# Substitutions in an antibody Fv against CutA

The target is the divalent-cation tolerance protein CutA from Alphaproteobacteria.

Target sequence: MDSPVLVYTTWPKMETAAGAGQALVERKLAACVNIMPEMVSIFPWRGRVEEVREVVMIIKTRQDRLEETMSAVAEMHPYDTPAVLALPLMAVHPGYAKWIVEETTEA

Starting Fv (heavy chain H: and light chain L:, each numbered sequentially): VH: QVQLVESGPALVKPTQTLTLTCSFSGFSLSTTKSTTSWIRQPPGKALEWLALINWADKKYYSSSLKTRLTISKDTSKSQVVLTMTNMDPVDTATYYCARQDKGDPVNQQLKDLWGRGTLVTVSS VL: QPVLTQPPSASGTPGQRVTISCSGSSSSLGAPFISWYQQVPGTAPKLLIYGNSDRASGVPDRFSGSKSATSASLAISGLQSEDEADYYCAALDFTREVTAVFGGGTKLTVL

Predicted starting complex, target first:
Amino acid sequence: MDSPVLVYTTWPKMETAAGAGQALVERKLAACVNIMPEMVSIFPWRGRVEEVREVVMIIKTRQDRLEETMSAVAEMHPYDTPAVLALPLMAVHPGYAKWIVEETTEA
Amino acid sequence: QVQLVESGPALVKPTQTLTLTCSFSGFSLSTTKSTTSWIRQPPGKALEWLALINWADKKYYSSSLKTRLTISKDTSKSQVVLTMTNMDPVDTATYYCARQDKGDPVNQQLKDLWGRGTLVTVSS
Amino acid sequence: QPVLTQPPSASGTPGQRVTISCSGSSSSLGAPFISWYQQVPGTAPKLLIYGNSDRASGVPDRFSGSKSATSASLAISGLQSEDEADYYCAALDFTREVTAVFGGGTKLTVL
Repeated sequence: MDSPVLVYTTWPKMETAAGAGQALVERKLAACVNIMPEMVSIFPWRGRVEEVREVVMIIKTRQDRLEETMSAVAEMHPYDTPAVLALPLMAVHPGYAKWIVEETTEA
Repeated sequence: QVQLVESGPALVKPTQTLTLTCSFSGFSLSTTKSTTSWIRQPPGKALEWLALINWADKKYYSSSLKTRLTISKDTSKSQVVLTMTNMDPVDTATYYCARQDKGDPVNQQLKDLWGRGTLVTVSS
Repeated sequence: QPVLTQPPSASGTPGQRVTISCSGSSSSLGAPFISWYQQVPGTAPKLLIYGNSDRASGVPDRFSGSKSATSASLAISGLQSEDEADYYCAALDFTREVTAVFGGGTKLTVL
């Protein structure tokens, strides 16, 4: 049985993230996505420390969908070099793990 | 500064193959995530999307014209090329190339750039 | 491939707000992103709105876009004579293969 995995990714706006999240779920690349509406990003950029407001998306998917999911995120993403990070899971509630696998399985 | 110029024949005979070139200045095709599209517009009619090539050399085609179209890029010449086979008088149109560059967290707005278009007439 | 339907024409007077609709779609099958293009007669199209509501670089904030489940709207506030043009919606669908399609266009007349 394939393992659940998370993908952490950030987006400029809620509407853009929501559109991408809907596409990922409809394609069965994600069981669900969670989008946190406000985050402050602080990072070095071209010799300065920049501060911008963004949103955070957590994608719940399975290991054998991971590469395709990250690729789809990059394609839909408005940034040239988006933050897209895979996060392994130490443990998952058994029923939730089953649900993630079921919702990322094509019929 | 940054410019797109379409080039190719102004007149093509039915059944011939059309080759159009979109030439870029001011950008490297290999260093920026961008998409380049070909769009056509018959006189007095709506825009029609033909093909798209992205930064990873992934290619997409209009479903109705897929068998007639080939898109490619030549990064050494900063060009994107469209080939369309078996031309017909209904293919008479102005052909545009267009480029969209992805943004970044500081400059989030997408940049859009179009060539001026080239009229291709298909007539015997 | 989805069909996008636009009214063939729209009109308004300077200073008014005008809305152009774009309906029909595959938005229930994915998260299609709607774009809006302006084409002044005799010129190439210009991107106004992408990603449903984001303005392209250099586009004034009197242009705005919105989208519901199966339709989209372009709104132009403070209408100006130079806004007289053809307006096209376009969809980019990421479901299985990138598919792009334009609506039929709307000719906007500024009275």

The structures and binding effects described here, however plausible, are computed predictions rather than measurements.

## Round 1: L:L29I

Problem: L:L29, in CDR-L1, has no lasting contact with the target. What does isoleucine do here?

Solution: The substitution is predicted to be harmless but no help. L:I29 also stays off the target, and the starting design remains the template.

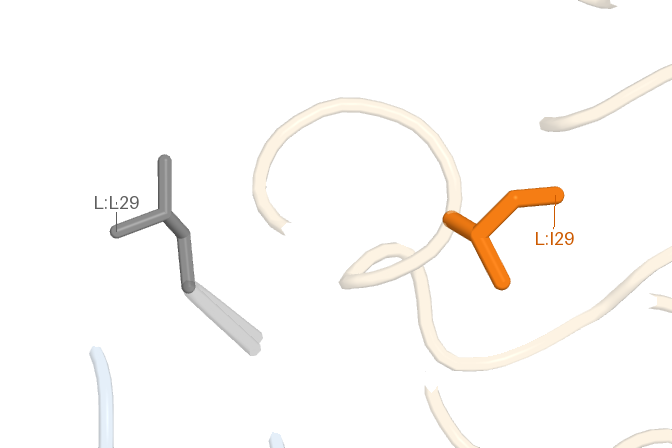
L:L29I, with the old binder overlaid on the new pose and no target residue near enough to draw; close-ups show old side chains gray, new ones orange and target residues blue. These views use one predicted model apiece and draw its polar contacts as dashes; some don't hold up in repeat predictions, and the text doesn't count them.

## Round 2: L:A31V, L:F33Y, L:N52H, L:S53K

Problem: In CDR-L1, L:A31 makes no stable contact, while L:F33 rests on target G19, A20 and M76. In CDR-L2, L:N52 grazes target E15 and L:S53 hydrogen-bonds to it. How do these four substitutions fare together?

Solution: The set is predicted to impair binding and is dropped. The complex cannot be modelled reliably, so no single substitution can be blamed.

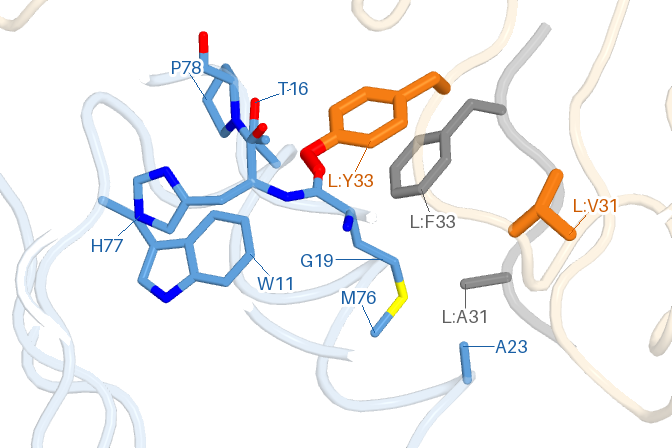
L:F33Y and L:A31V with target residues including G19, A23 and M76.

## Round 3: H:D104A, L:S28V

Problem: H:D104, in CDR-H3, lies against target W45, while L:S28, in CDR-L1, has no regular partner. What follows when both become nonpolar?

Solution: This variant is a poorer predicted binder, and the template stays. Losing the contact with W45 might matter, but the pose is uncertain and neither substitution is tried alone.

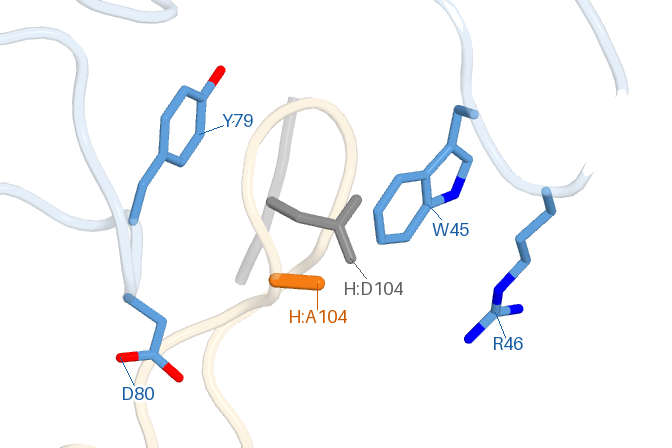
H:D104A with target W45, R46, Y79 and D80.

## Round 4: H:G103Y

Problem: H:G103, in CDR-H3, forms backbone-to-backbone hydrogen bonds with target P78 and D80. What does adding an aromatic side chain do?

Solution: It is predicted to strengthen binding greatly, giving a new template. H:Y103 keeps the backbone bonds and packs against target P78 and Y79. Aromatic rings pair well with proline and with each other, which probably explains the gain. Elsewhere, L:R96 gains a salt bridge to target E106, and H:Q108 loses its hydrogen bond to Y79.

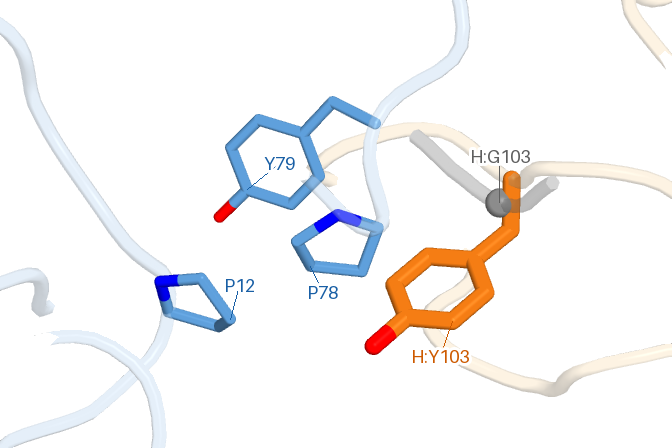
H:G103Y with target P12, P78 and Y79.

## Round 5: H:N54T, L:D54G

Problem: H:N54, in CDR-H2, brushes target E75. L:D54, in CDR-L2, lies against target K13 and forms a salt bridge with it. How do threonine and glycine compare?

Solution: The pair is computed to be highly unfavorable and is discarded. No dependable pose emerges. Removing the charge partner of K13 is a plausible cause, though H:N54T may contribute.

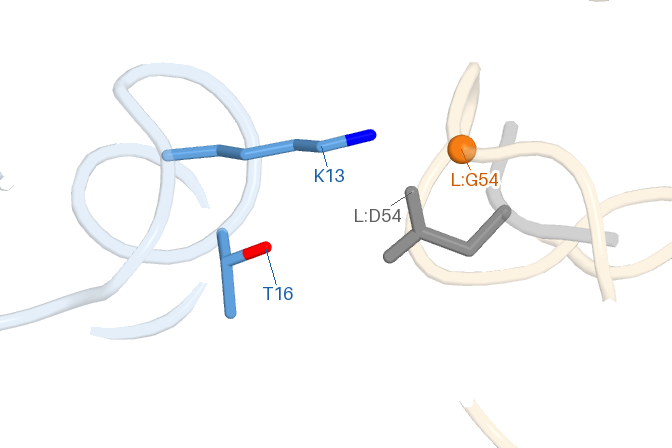
L:D54G with target K13 and T16.

## Round 6: H:P105K, L:G30K

Problem: H:P105, in CDR-H3, sits on target F43 and Y79, while L:G30, in CDR-L1, has no persistent contact. What do two lysines do?

Solution: Together they are predicted to improve binding, and both enter the template. H:K105 keeps the aromatic contacts and adds a salt bridge to target E54, as suits a long nonpolar stem with a charged tip. The L:K30 backbone hydrogen-bonds to target Q22, while the bridge from L:R96 to E106 disappears. Either lysine, or both, could account for the gain.

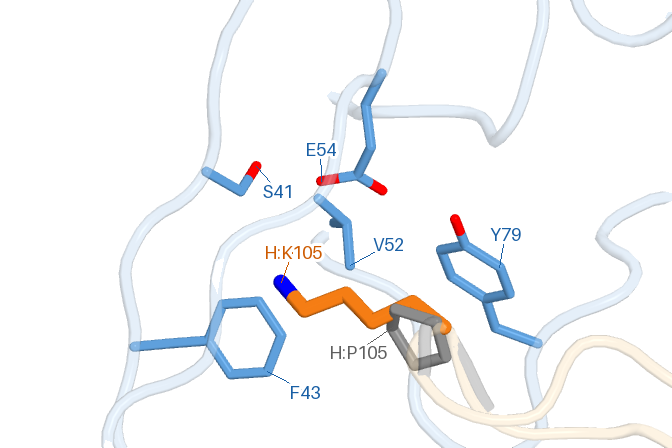
H:P105K with target residues including F43, E54 and Y79.

## Round 7: H:Q108R

Problem: H:Q108, in CDR-H3, now only skims target P12 and Y79. What changes with a longer, positively charged side chain?

Solution: The variant is a better predicted binder and becomes the template. H:R108 packs on target P12 and hydrogen-bonds to the backbone of P12 and R53. Arginine's reach and hydrogen-bond donors suit backbone carbonyls, and these contacts apparently outweigh the loss of the bridge from H:K105 to E54.

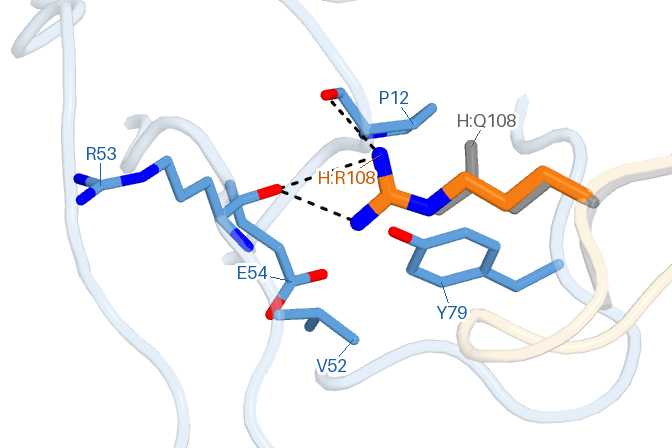
H:Q108R with target residues including P12, R53 and Y79.

## Round 8: L:A31G

Problem: L:A31 has no steady hold on the target. Does removing its methyl group matter?

Solution: Predicted binding is essentially unchanged, so the template stands. L:G31 lightly touches target G19 and Q22, while L:P32 loses its packing on G19 and L:F33 its packing on A20. These shifts may offset each other.

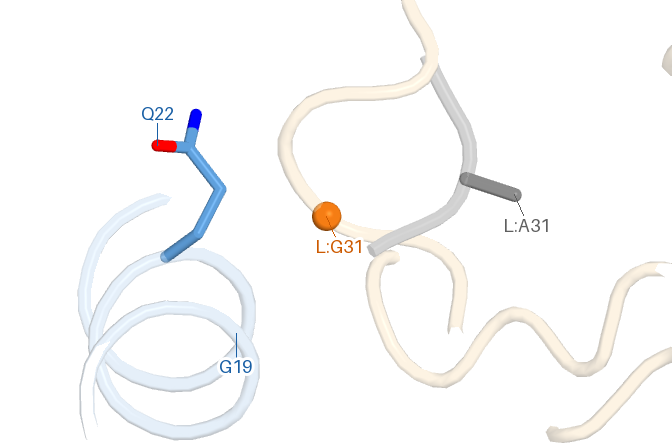
L:A31G with target G19 and Q22, the old binder overlaid on the new pose.

## Round 9: L:R96K

Problem: L:R96, in CDR-L3, grazes target R27. How does a different positive side chain fare?

Solution: The substitution is computed to be neutral and is not kept. L:K96 makes no lasting contact, suggesting that the arginine contributes little here.

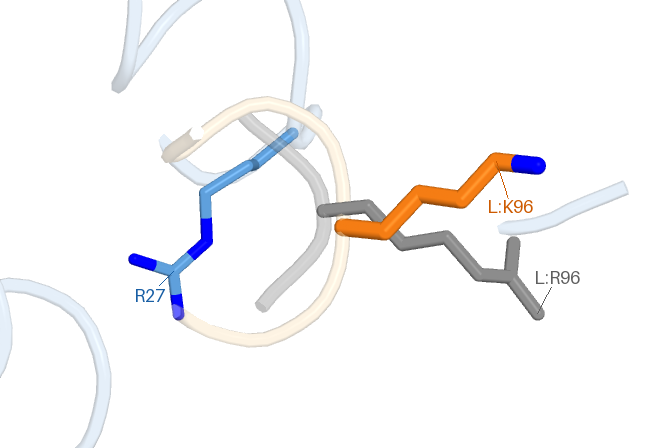
L:R96K with target R27.

## Round 10: L:R96K, L:V98P

Problem: In CDR-L3, L:R96 and L:V98 make only glancing contact with target R27 and E75, respectively. What happens when lysine is paired with a rigid proline?

Solution: The pair is predicted to be harmless, without benefit, and the template holds. Both new residues keep the same faint contacts, consistent with positions at the interface rim.

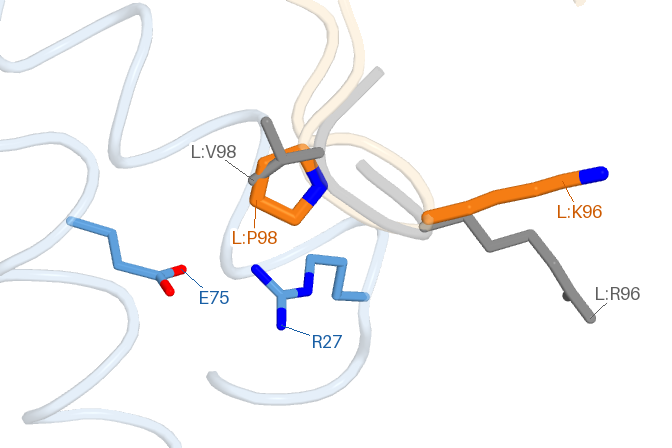
L:R96K and L:V98P with target R27 and E75.

## Round 11: H:N54S, H:N107W, H:R108F, L:S53R

Problem: H:N54 now hydrogen-bonds to target E75, and L:S53 to target K13. In CDR-H3, H:N107 brushes target W45, while H:R108 packs on P12 and bonds to the backbone of P12 and R53. What do these four replacements do?

Solution: They are predicted to weaken binding severely and are rejected. Without a trustworthy pose, the cause stays open. Phenylalanine cannot make arginine's side-chain hydrogen bonds, and L:R53 might repel target K13.

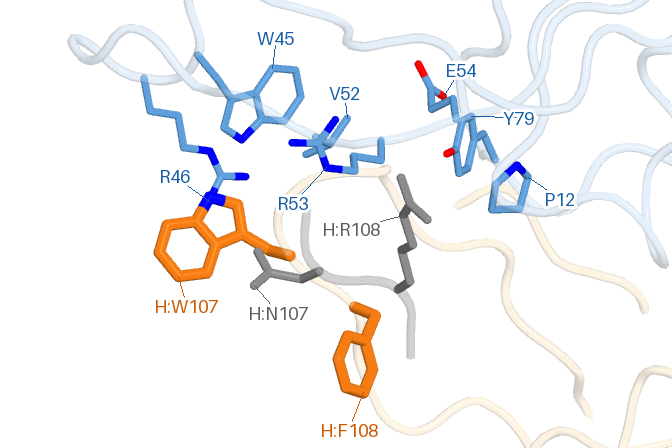
H:R108F and H:N107W with target residues including P12, W45 and R53.

## Round 12: L:F94Y

Problem: L:F94, in CDR-L3, packs on target M76 and hydrogen-bonds to R27 through its backbone. What does a ring hydroxyl change?

Solution: Predicted binding stays about level, and the template keeps phenylalanine. L:Y94 makes the same contacts, so the hydroxyl seems to add nothing.

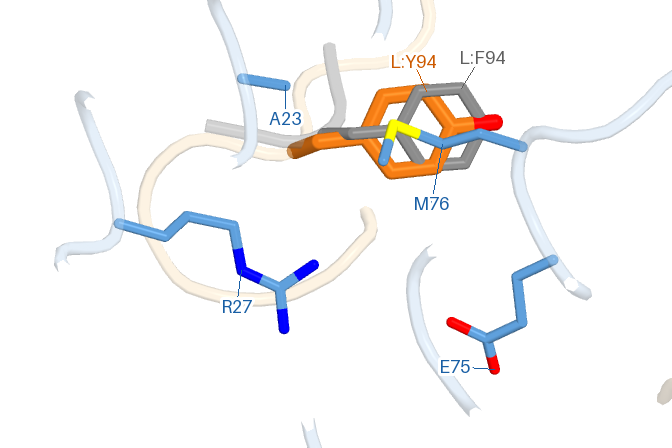
L:F94Y with target A23, R27, E75 and M76.

## Round 13: L:A31G, L:V98P

Problem: L:A31 stays clear of the target, and L:V98 skims target E75. How do glycine and proline behave in combination?

Solution: The combination is computed to be neutral and is set aside. L:P98 still skims E75, and L:G31 brushes target G19 and Q22. As in round 8, L:P32 loses its packing on G19 and L:F33 on A20.

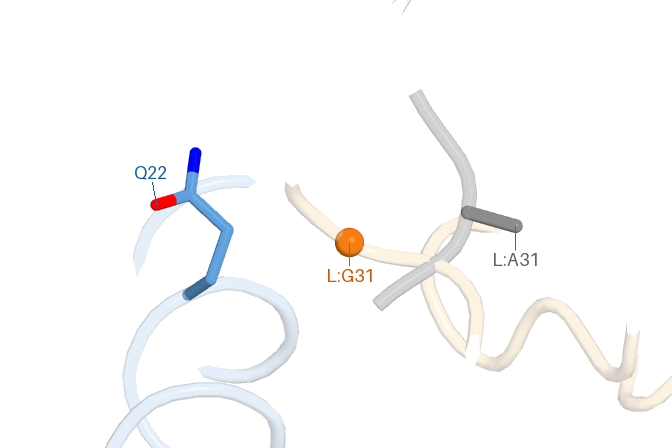
L:A31G with target Q22.

## Round 14: L:A31G, L:P32M, L:N52D, L:R96K

Problem: L:A31 and L:N52 have no stable target contacts. L:P32, in CDR-L1, rests on target G19, and L:R96 grazes R27. What comes of changing all three light-chain loops?

Solution: The set is predicted to be helpful, and all four substitutions join the template. L:G31 lightly touches target G19, Q22 and A23, L:M32 has no steady contact, and L:K96 still grazes R27. L:D52 lies near the like charge of target E15. Elsewhere, L:K30 packs on Q22 and the L:G51 backbone hydrogen-bonds to K13, while L:F94 loses its bond to R27.

The new side chains' own contacts do not explain the gain, which may come from the loops settling differently. L:A31G and L:R96K are each neutral alone, pointing to the other substitutions or to the combination.

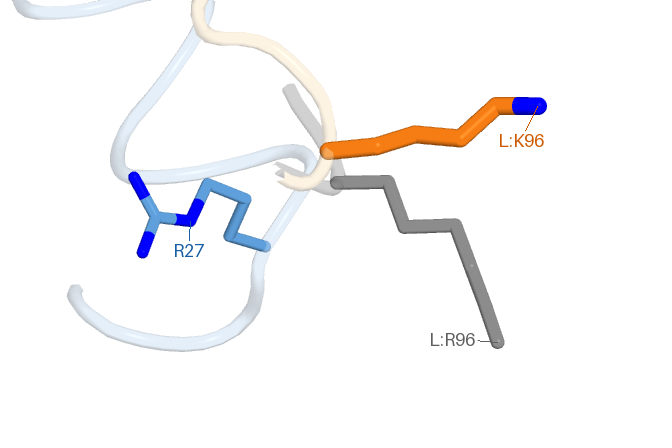
L:R96K with target R27.

## Round 15: L:G31L

Problem: L:G31 just touches the target helix at G19, Q22 and A23. What does a larger, nonpolar residue do there?

Solution: Leucine is predicted to be harmful, so glycine stays. L:L31 packs on target Q22, and L:F94 regains its bond to R27. However, L:F33 loses its packing on A20 and M76, and L:G51 its bond to K13. The added bulk probably displaces neighbors from more useful contacts.

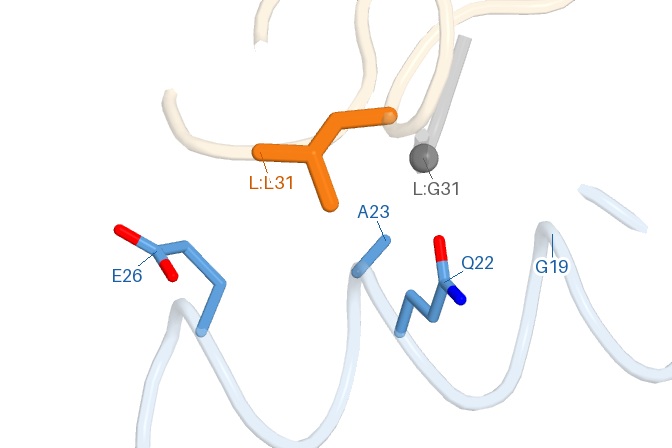
L:G31L with target G19, Q22, A23 and E26.

## Round 16: H:Y103G

Problem: H:Y103 packs on target P78 and Y79 and makes backbone bonds to P78 and D80. What does returning to glycine do in the current template?

Solution: The reversal is predicted to impair binding, and tyrosine is retained. H:G103 keeps only the bond to D80. L:G51 loses its bond to target K13, and L:D52 is no longer close to E15. H:K102 gains a hydrogen bond to the target A74 backbone, and H:R108 packs on and bonds to Y79, but these apparently cannot replace the ring.

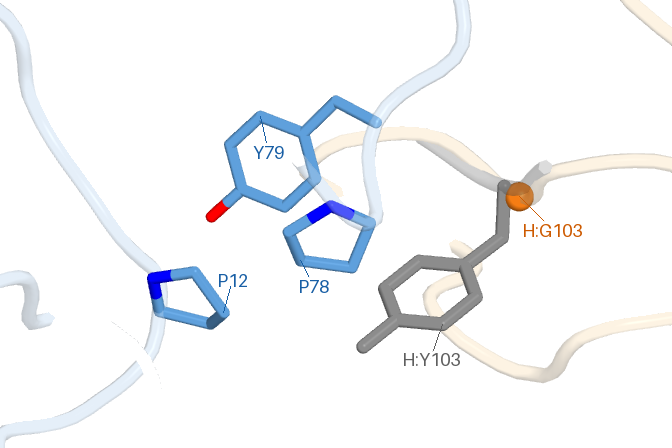
H:Y103G with target P12, P78 and Y79.

## What the predictions favor

The best design is the template from round 14, a far better predicted binder than the start, with a confidently modelled interface. It carries H:G103Y, H:P105K, H:Q108R, L:G30K, L:A31G, L:P32M, L:N52D and L:R96K.

Final sequence: VH: QVQLVESGPALVKPTQTLTLTCSFSGFSLSTTKSTTSWIRQPPGKALEWLALINWADKKYYSSSLKTRLTISKDTSKSQVVLTMTNMDPVDTATYYCARQDKYDKVNRQLKDLWGRGTLVTVSS VL: QPVLTQPPSASGTPGQRVTISCSGSSSSLKGMFISWYQQVPGTAPKLLIYGDSDRASGVPDRFSGSKSATSASLAISGLQSEDEADYYCAALDFTKEVTAVFGGGTKLTVL

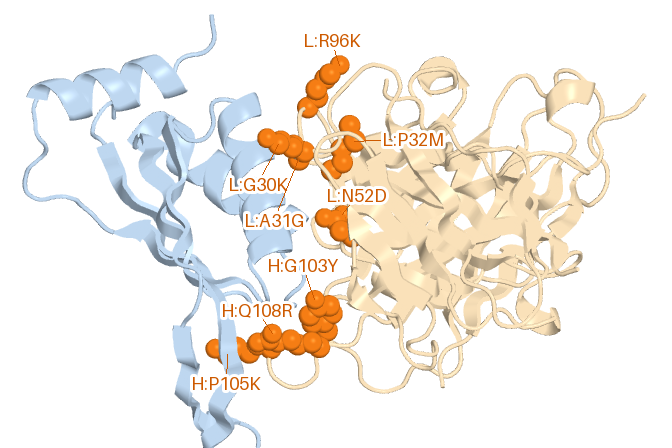
The whole final complex, with the target pale blue, the binder pale orange and side chains that differ from the start as orange spheres.

The best-supported preferences lie in CDR-H3: tyrosine at H:103, against target P78 and Y79, and arginine at H:108, reaching the backbone of P12 and R53. H:K102 and H:K33 also hydrogen-bond around the target's P78–D80 loop, while H:D104, H:K105 and H:V106 cover the aromatic patch of F43, W45 and Y79.

The model pairs target E75 with polar and positive groups from H:N54, H:Y60 and H:K58. It places the rings of L:F33 and L:F94 against target M76, with tyrosine equally acceptable at L:94. Target K13 is met by the hydroxyl of L:S53 and the negative charge of L:D54. These contacts look worth preserving, although most are not tested individually.

The predictions favor a small residue at L:31 and show little gain from conservative changes at L:29 or L:96. They argue against leucine at L:31, glycine at H:103, and sets of substitutions that strip polar partners from target K13 and E75.